Target, a response regulatory domain-containing protein from a Verrucomicrobiota bacterium: MQVLNSSLNHREESGAQASPLGVSADHSVWLLDDDASMLKALGRLLVSAGFNVEKFNHPGAFLARLRQVKCRVAVLDVWMPDMNGLEVQAFLGEVSPKTRIIFISGRDEPSVRQTALDAGAFGFLAKPFEDEVLIQSVRQALDGHSRISKTA

Starting minibinder, 63 residues: QKKSAREEQLDALREFVREKYPDPELAEEIYAEAKKRLQKAFKRNSKFQEEYDNRRYKKKRKQ

Backbone model:
């Protein structure tokens, strides 16, 4: 944490912050889960691991953001009201097929897991899962999309 | 009354395709195929949801 921003620390606003070494603007991880407590916990976990995170508690907001910014890696809850994560996956397959998707699910149903993996999901994690498993999955998903050598 | 989430998803799909493919006839053909695939996912998901609800509801042993 840099002390240099203490004079501007009236409010925490999501903004263009200087990225840590090895993280660029296109290395954001998008989280989509209708459970606000889960979003907060997963967001804090991933931020503490050095990722830039965008959080969405509704699929509509997630899809709207895609019109503005590319999504490299998405962590999607499977079971949400109105539109679940598999439907979001199908949409991404049509409009952003390079997005790598890691599912999280409150239970591991074989047919759901198989459907997600057959459609190209990068990972599928059943709750409860260890923090380190998610962190490593996200890191691996981002590494496939980000080449630091481009900046050289 | 209002558009459903699935209808909104189809509208968004069409706009994405039109932005990527400037030829409007080609864009509509591509959209039509993508729509079919998305609608298959909707149908499969509805079946998964029914199976999930049935297990959670746990239709009791005969009353």
């Amino acid at each position: 944490m840099q002390v240099l921003n203490s004079s501007l620390n009236h409010r925490e606003e999501s903004g263009a912050q200087a990225s840590p070494l090895g993280v660029s603007a296109d290395h954001s991880v998008w989280l989509l889960d209708d459970d606000a407590s889960m979003l907060k916990a997963l967001g804090r976990l991933l931020v503490s691991a050095g990722f830039n995170v965008e959080k969405f508690n509704h699929p509509g907001a997630f899809l709207a953001r895609l019109r503005q910014v590319k999504c490299r890696v998405a962590v999607l809850d499977v079971w949400m009201p109105d539109m679940n994560g598999l439907e979001v996956q199908a949409f991404l397959g049509e409009v952003s097929p390079k997005t790598r998707i890691i599912f999280i699910s409150g239970r591991d149903e074989p047919s759901v897991r198989q459907t997600a993996l057959d459609a190209g999901a990068f990972g599928f994690l059943a709750k409860p899962f260890e923090d380190e498993v998610l962190i490593q999955s996200v890191r691996q998903a981002l590494d496939g999309h980000s080449r630091i050598s481009k900046t050289a | 009354q209002k558009k459903s989430a699935r209808e909104e998803q189809l509208d968004a799909l069409r706009e994405f395709v039109r932005e990527k493919y400037p030829d409007p006839e080609l864009a509509e053909e591509i959209y039509a195929e993508a729509k079919k695939r998305l609608q298959k996912a909707f149908k499969r998901n509805s079946k998964f949801q029914e199976e999930y609800d049935n297990r959670r509801y746990k239709k009791k042993r005969k009353q």

The site combines a helical face of the target, including Leu63, Arg67, Glu87, Phe91 and Glu94, with nearby loops around Trp79 and Glu109. The binder's first two helices lie against the helical face, and its third reaches toward Glu109. All structures and outcomes here are computed predictions, not measurements.

Quick pass on R37K+R55H: the pair seems binding-neutral in the model. Lys37 on the binder's second helix keeps the salt bridge to target Glu94. His55 on the third gives up the bridge to target Glu109, which suggests that this bridge contributes little. The starting sequence remains the working design.

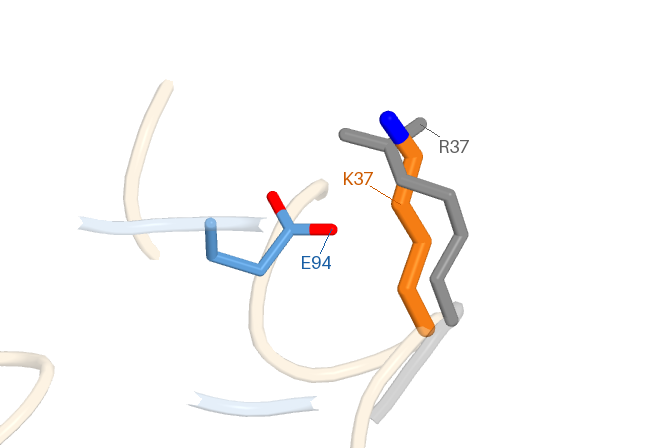
R37K beside target Glu94, with the old side chain gray, the new one orange and target residues blue. Dashes in these pictures mark polar contacts in a single prediction; some don't hold up in repeat predictions, and the text doesn't count them.

Following N45F+R55D, the complex is predicted to be about equally stable. Binder loop residue 45 trades hydrogen bonds to target Asn84 and Glu87 for packing against Leu86, Glu87 and Thr115. Asp55 pairs with target Arg107 but sits near the like-charged Glu109, so gains and costs may cancel.

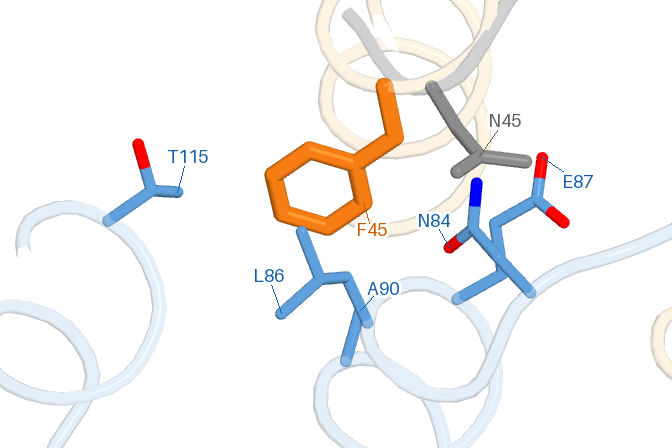
N45F with target Asn84, Leu86, Glu87, Ala90 and Thr115.

Against the target, N45L+Y52L performs on par with the working design in the model. Leu45 also replaces hydrogen bonds with packing, on target Leu86 and Glu87, while binder residue 52 moves from target Arg107 to Trp79. Neither original side chain looks essential in this pose.

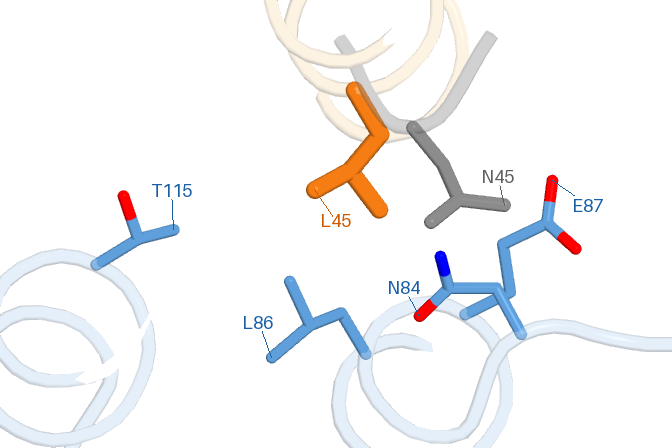
N45L with target Asn84, Leu86, Glu87 and Thr115.

The Q9R+A12L variant keeps its predicted affinity. On the binder's first helix, Arg9 forms a salt bridge with target Glu87 but loses the glutamine's contact with Phe91. Leu12 reaches beyond target Phe91 to Leu63, Ala64 and Arg67. The extra contacts bring no net gain, and the working design is still unchanged.

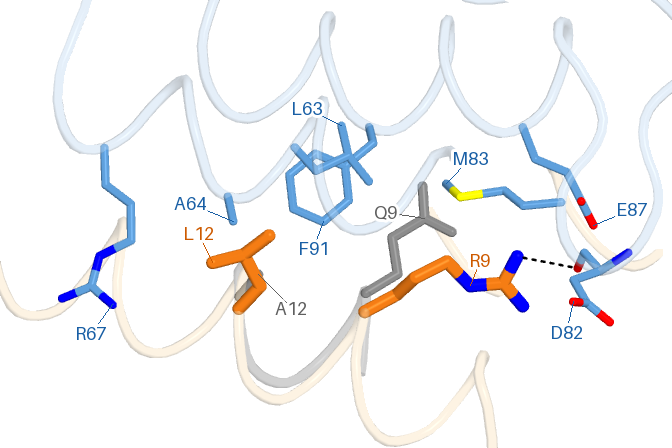
Q9R and A12L with target Leu63, Ala64, Arg67, Asp82, Met83, Glu87 and Phe91.

The predicted effect of Q9L is much stronger binding. Binder Gln9 lay against target Met83 and Phe91 and hydrogen-bonded to the Glu87 backbone. Leucine packs against Leu63, Glu87 and Phe91, and binder Ala5 and Ala12 pick up target Met83 and Leu63. This largely hydrophobic patch probably prefers a nonpolar side chain to a partly buried amide. Q9L enters the working design.

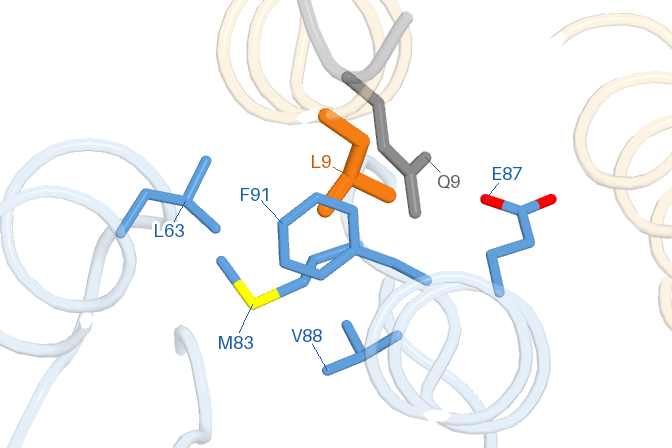
Q9L with target Leu63, Met83, Glu87, Val88 and Phe91.

Quick pass on R6P+A12L: the pair seems to hurt predicted binding badly. Binder Pro6 loses the arginine's salt bridge to target Glu87 and may distort the first helix. Leu12 touches the same target residues as alanine, Leu63 and Phe91. Its earlier tolerance points toward the proline, although crowding beside the new Leu9 is also possible.

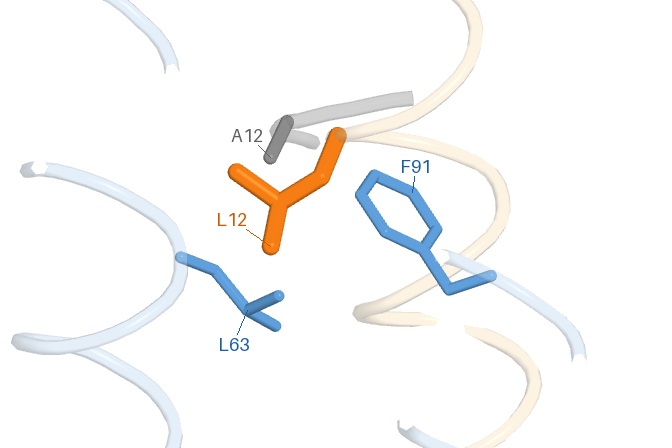
A12L with target Leu63 and Phe91.

Following R37M+F48L, the modelled complex is less stable. Binder Met37 still touches target Glu94 but cannot form a salt bridge. On the third helix, Leu48 keeps target Val112 and Thr115 while losing the ring's contacts with Leu86 and Ser111. Either the missing charge or the smaller side chain could be responsible.

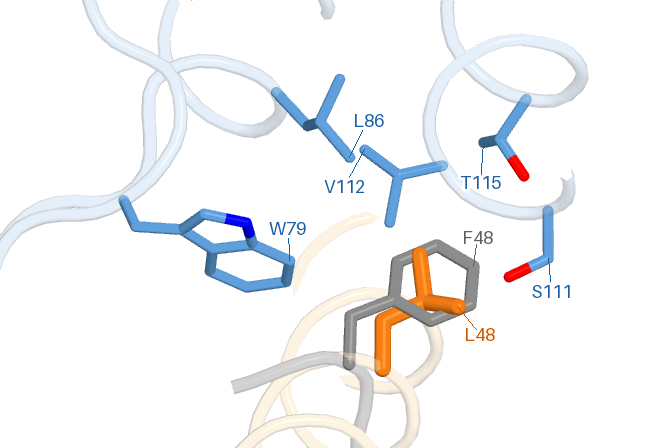
F48L with target Trp79, Leu86, Ser111, Val112 and Thr115.

In the prediction, E19D+F42S performs far worse than the working design. Binder Asp19 makes a salt bridge to target Arg67, which Glu19 only grazed, and Ser42 hydrogen-bonds to target Glu87 where phenylalanine packed against it. These polar contacts apparently cannot make up for removing a large ring from the second helix, though the mutations are not separated.

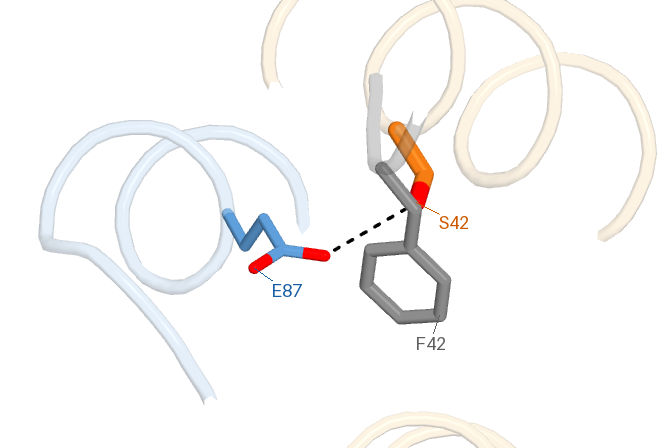
F42S with target Glu87.

The L38S+R55E variant loses much of its predicted affinity, and the pose shifts. Binder Leu38 covered target Ala90 and Phe91, whereas serine touches only Glu87. Glu55 has no lasting partner, and the first helix loses several contacts. Since position 55 tolerated histidine and aspartate, the lost leucine is the likelier cause.

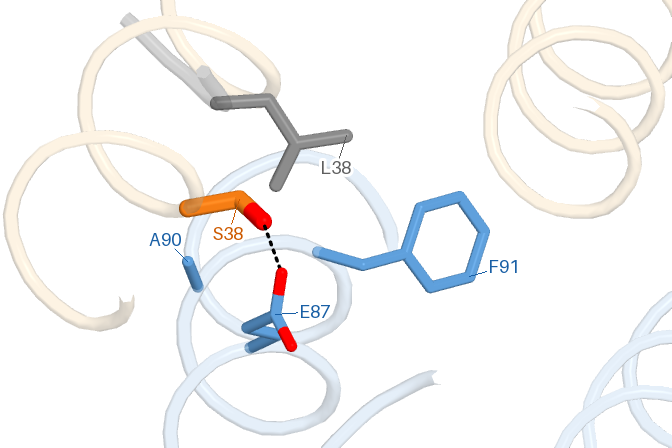
L38S with target Glu87, Ala90 and Phe91.

The computed effect of L13Y+F48P is much weaker binding. Binder Tyr13 adds target Val95 to its contacts with Phe91 and Glu94. Pro48 reaches only target Trp79 and Val112, and proline may disrupt the third helix. The pose moves and binder Leu9, Ala12 and Phe16 each lose a contact, with no way to divide the blame.

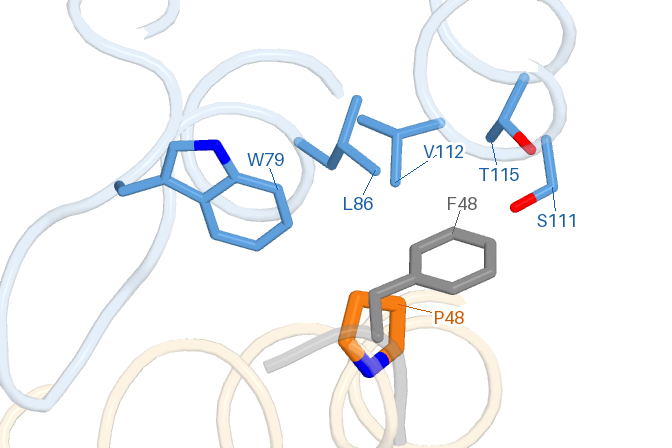
F48P with target Trp79, Leu86, Ser111, Val112 and Thr115.

Quick pass on E15M+R55Y: the pair seems to help predicted binding. Binder Met15 rests on target Arg67, as the glutamate did. Tyr55 leaves target Glu109 to pack against Trp79, Met80 and Pro81 and hydrogen-bond to the Trp79 backbone. The pose shifts, bringing binder Phe48 onto target Val78 and Asn84. Tyrosine plausibly suits this loop by offering both a broad ring and a hydroxyl. Both mutations are carried forward.

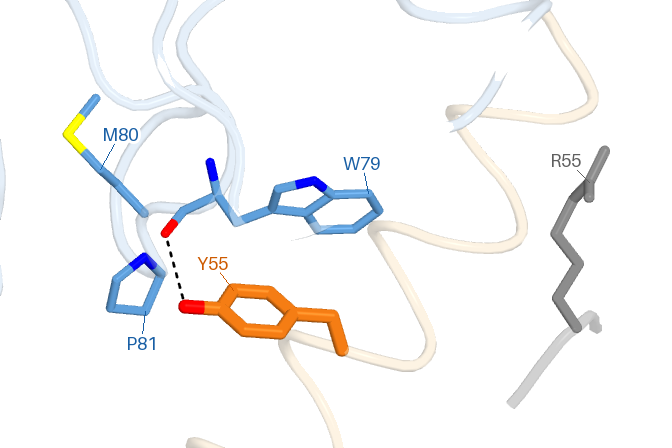
R55Y with target Trp79, Met80 and Pro81, the old binder laid onto the new pose.

Following E19D+Y55K, the complex is predicted to be less stable. Binder Asp19 preserves the salt bridge to target Arg67. Lys55 returns to target Glu109 and abandons the Trp79 loop, and as the pose shifts, binder Phe48 loses target Val78 and Asn84. A salt bridge looks like a poor exchange for the tyrosine's contacts, though E19D may contribute.

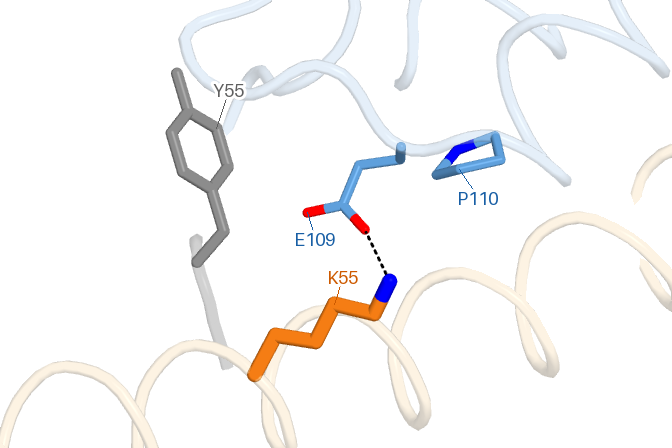
Y55K with target Glu109 and Pro110, the old binder laid onto the new pose.

Against the target, Y52F+R56A is computed to perform worse than the working design. In the current pose, binder Tyr52 hydrogen-bonds to the backbone of target Met80, Pro81, Met83 and Asn84. Phenylalanine lacks the hydroxyl and retains only packing on Trp79. Ala56 loses the arginine's packing and backbone hydrogen bond at target Pro81. Together they appear to loosen the hold on this loop.

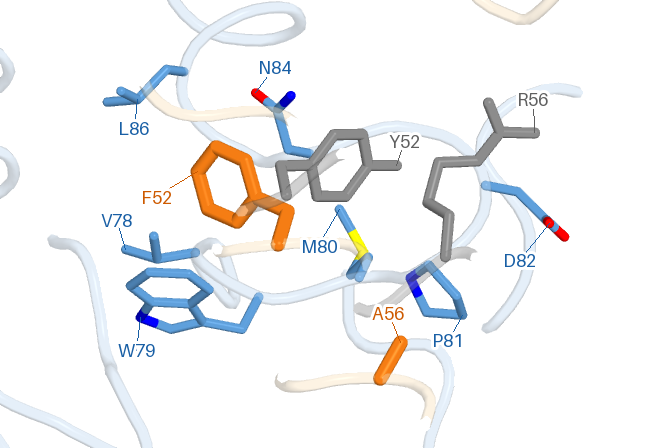
Y52F and R56A with target Val78, Trp79, Met80, Pro81, Asp82, Asn84 and Leu86.

The M15E variant keeps its predicted affinity, although the restored binder glutamate only brushes target Arg67. This reversion separates the earlier pair and indicates that R55Y supplied the gain. Met15 stays in the working design.

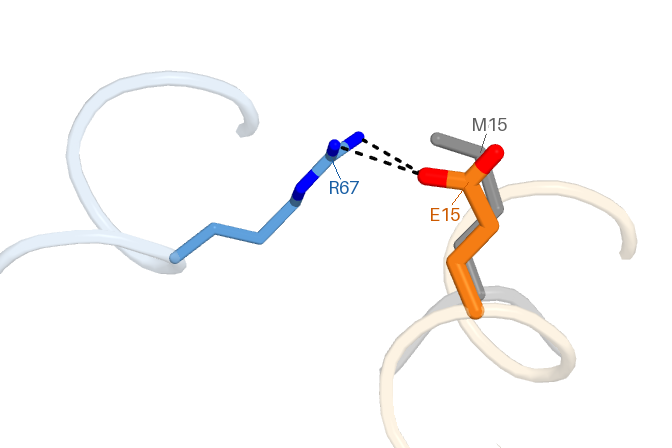
M15E with target Arg67.

The expected effect of R6K+L13W is far weaker binding. Binder Lys6 keeps the salt bridge to target Glu87. Trp13 presses on target Glu94 and Val95, which leucine touched only lightly, while binder Ala5, Leu9 and Ala12 lose target Met83, Glu87 and Phe91, respectively. The bulky ring may pry the first helix away, consistent with the Tyr13 variant, though neither aromatic is tested alone.

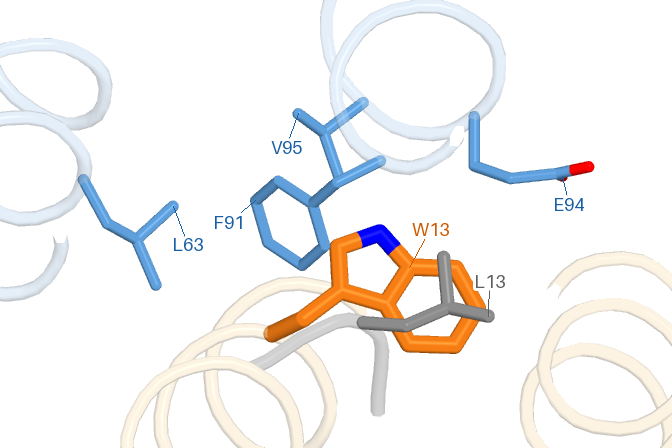
L13W with target Leu63, Phe91, Glu94 and Val95.

Quick pass on E8I+F16M: the pair seems to help binding in the model. Binder Ile8 packs against target Met83, which glutamate hardly reached, plausibly extending the nonpolar patch beside Leu9. Met16 meets the same target residues as phenylalanine, Leu66, Arg67, Phe91 and Val95, so the contacts do not reveal its effect. Both mutations are kept, with neither credited alone.

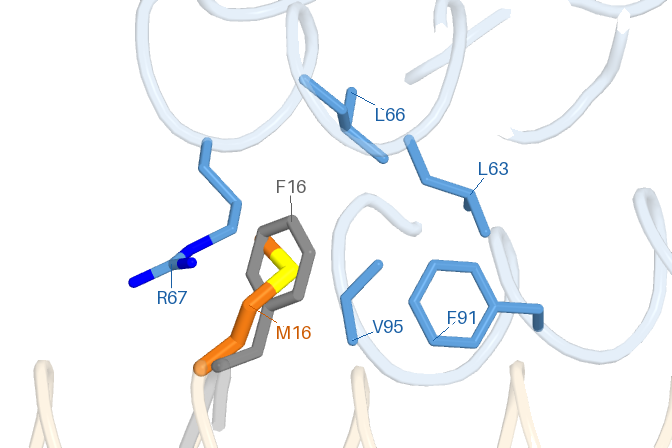
F16M with target Leu63, Leu66, Arg67, Phe91 and Val95.

The best design carries E8I+Q9L+E15M+F16M+R55Y. It is predicted to bind far better than the start, with a confidently modelled interface.

Final sequence: QKKSAREILLDALRMMVREKYPDPELAEEIYAEAKKRLQKAFKRNSKFQEEYDNYRYKKKRKQ

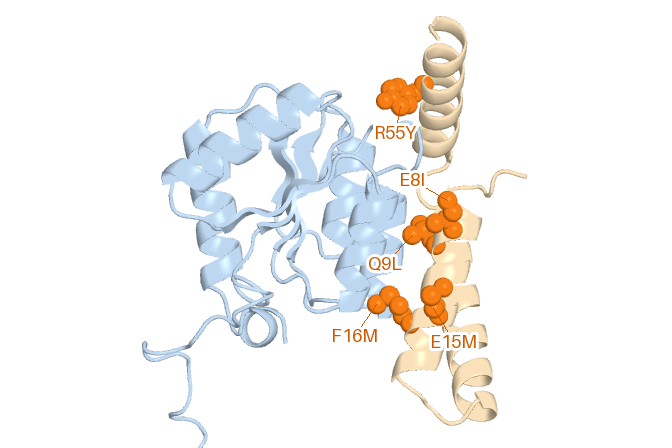
The final complex, with the target pale blue, the binder pale orange and side chains that differ from the start as orange spheres.

The predictions favor a binder that holds two patches. On the target's Leu63, Met83 and Phe91 surface, they favor nonpolar side chains: above all binder Leu9, supported by Leu38 and by Ile8 with Met16, with Phe42 nearby. At the target's Trp79 loop, they favor Tyr55, alongside Tyr52 and Arg56, for packing and backbone hydrogen bonds, with Phe48 filling the space beside Leu86 and Val112. Binder Arg6, Glu19 and Arg37 supply salt bridges to target Glu87, Arg67 and Glu94, while position 15 appears flexible.

On evidence from paired mutations, the predictions disfavor helix prolines at binder positions 6 and 48, serine at 38 or 42, a smaller side chain at 48, large aromatics at 13, and trading Tyr55 for a salt bridge to target Glu109.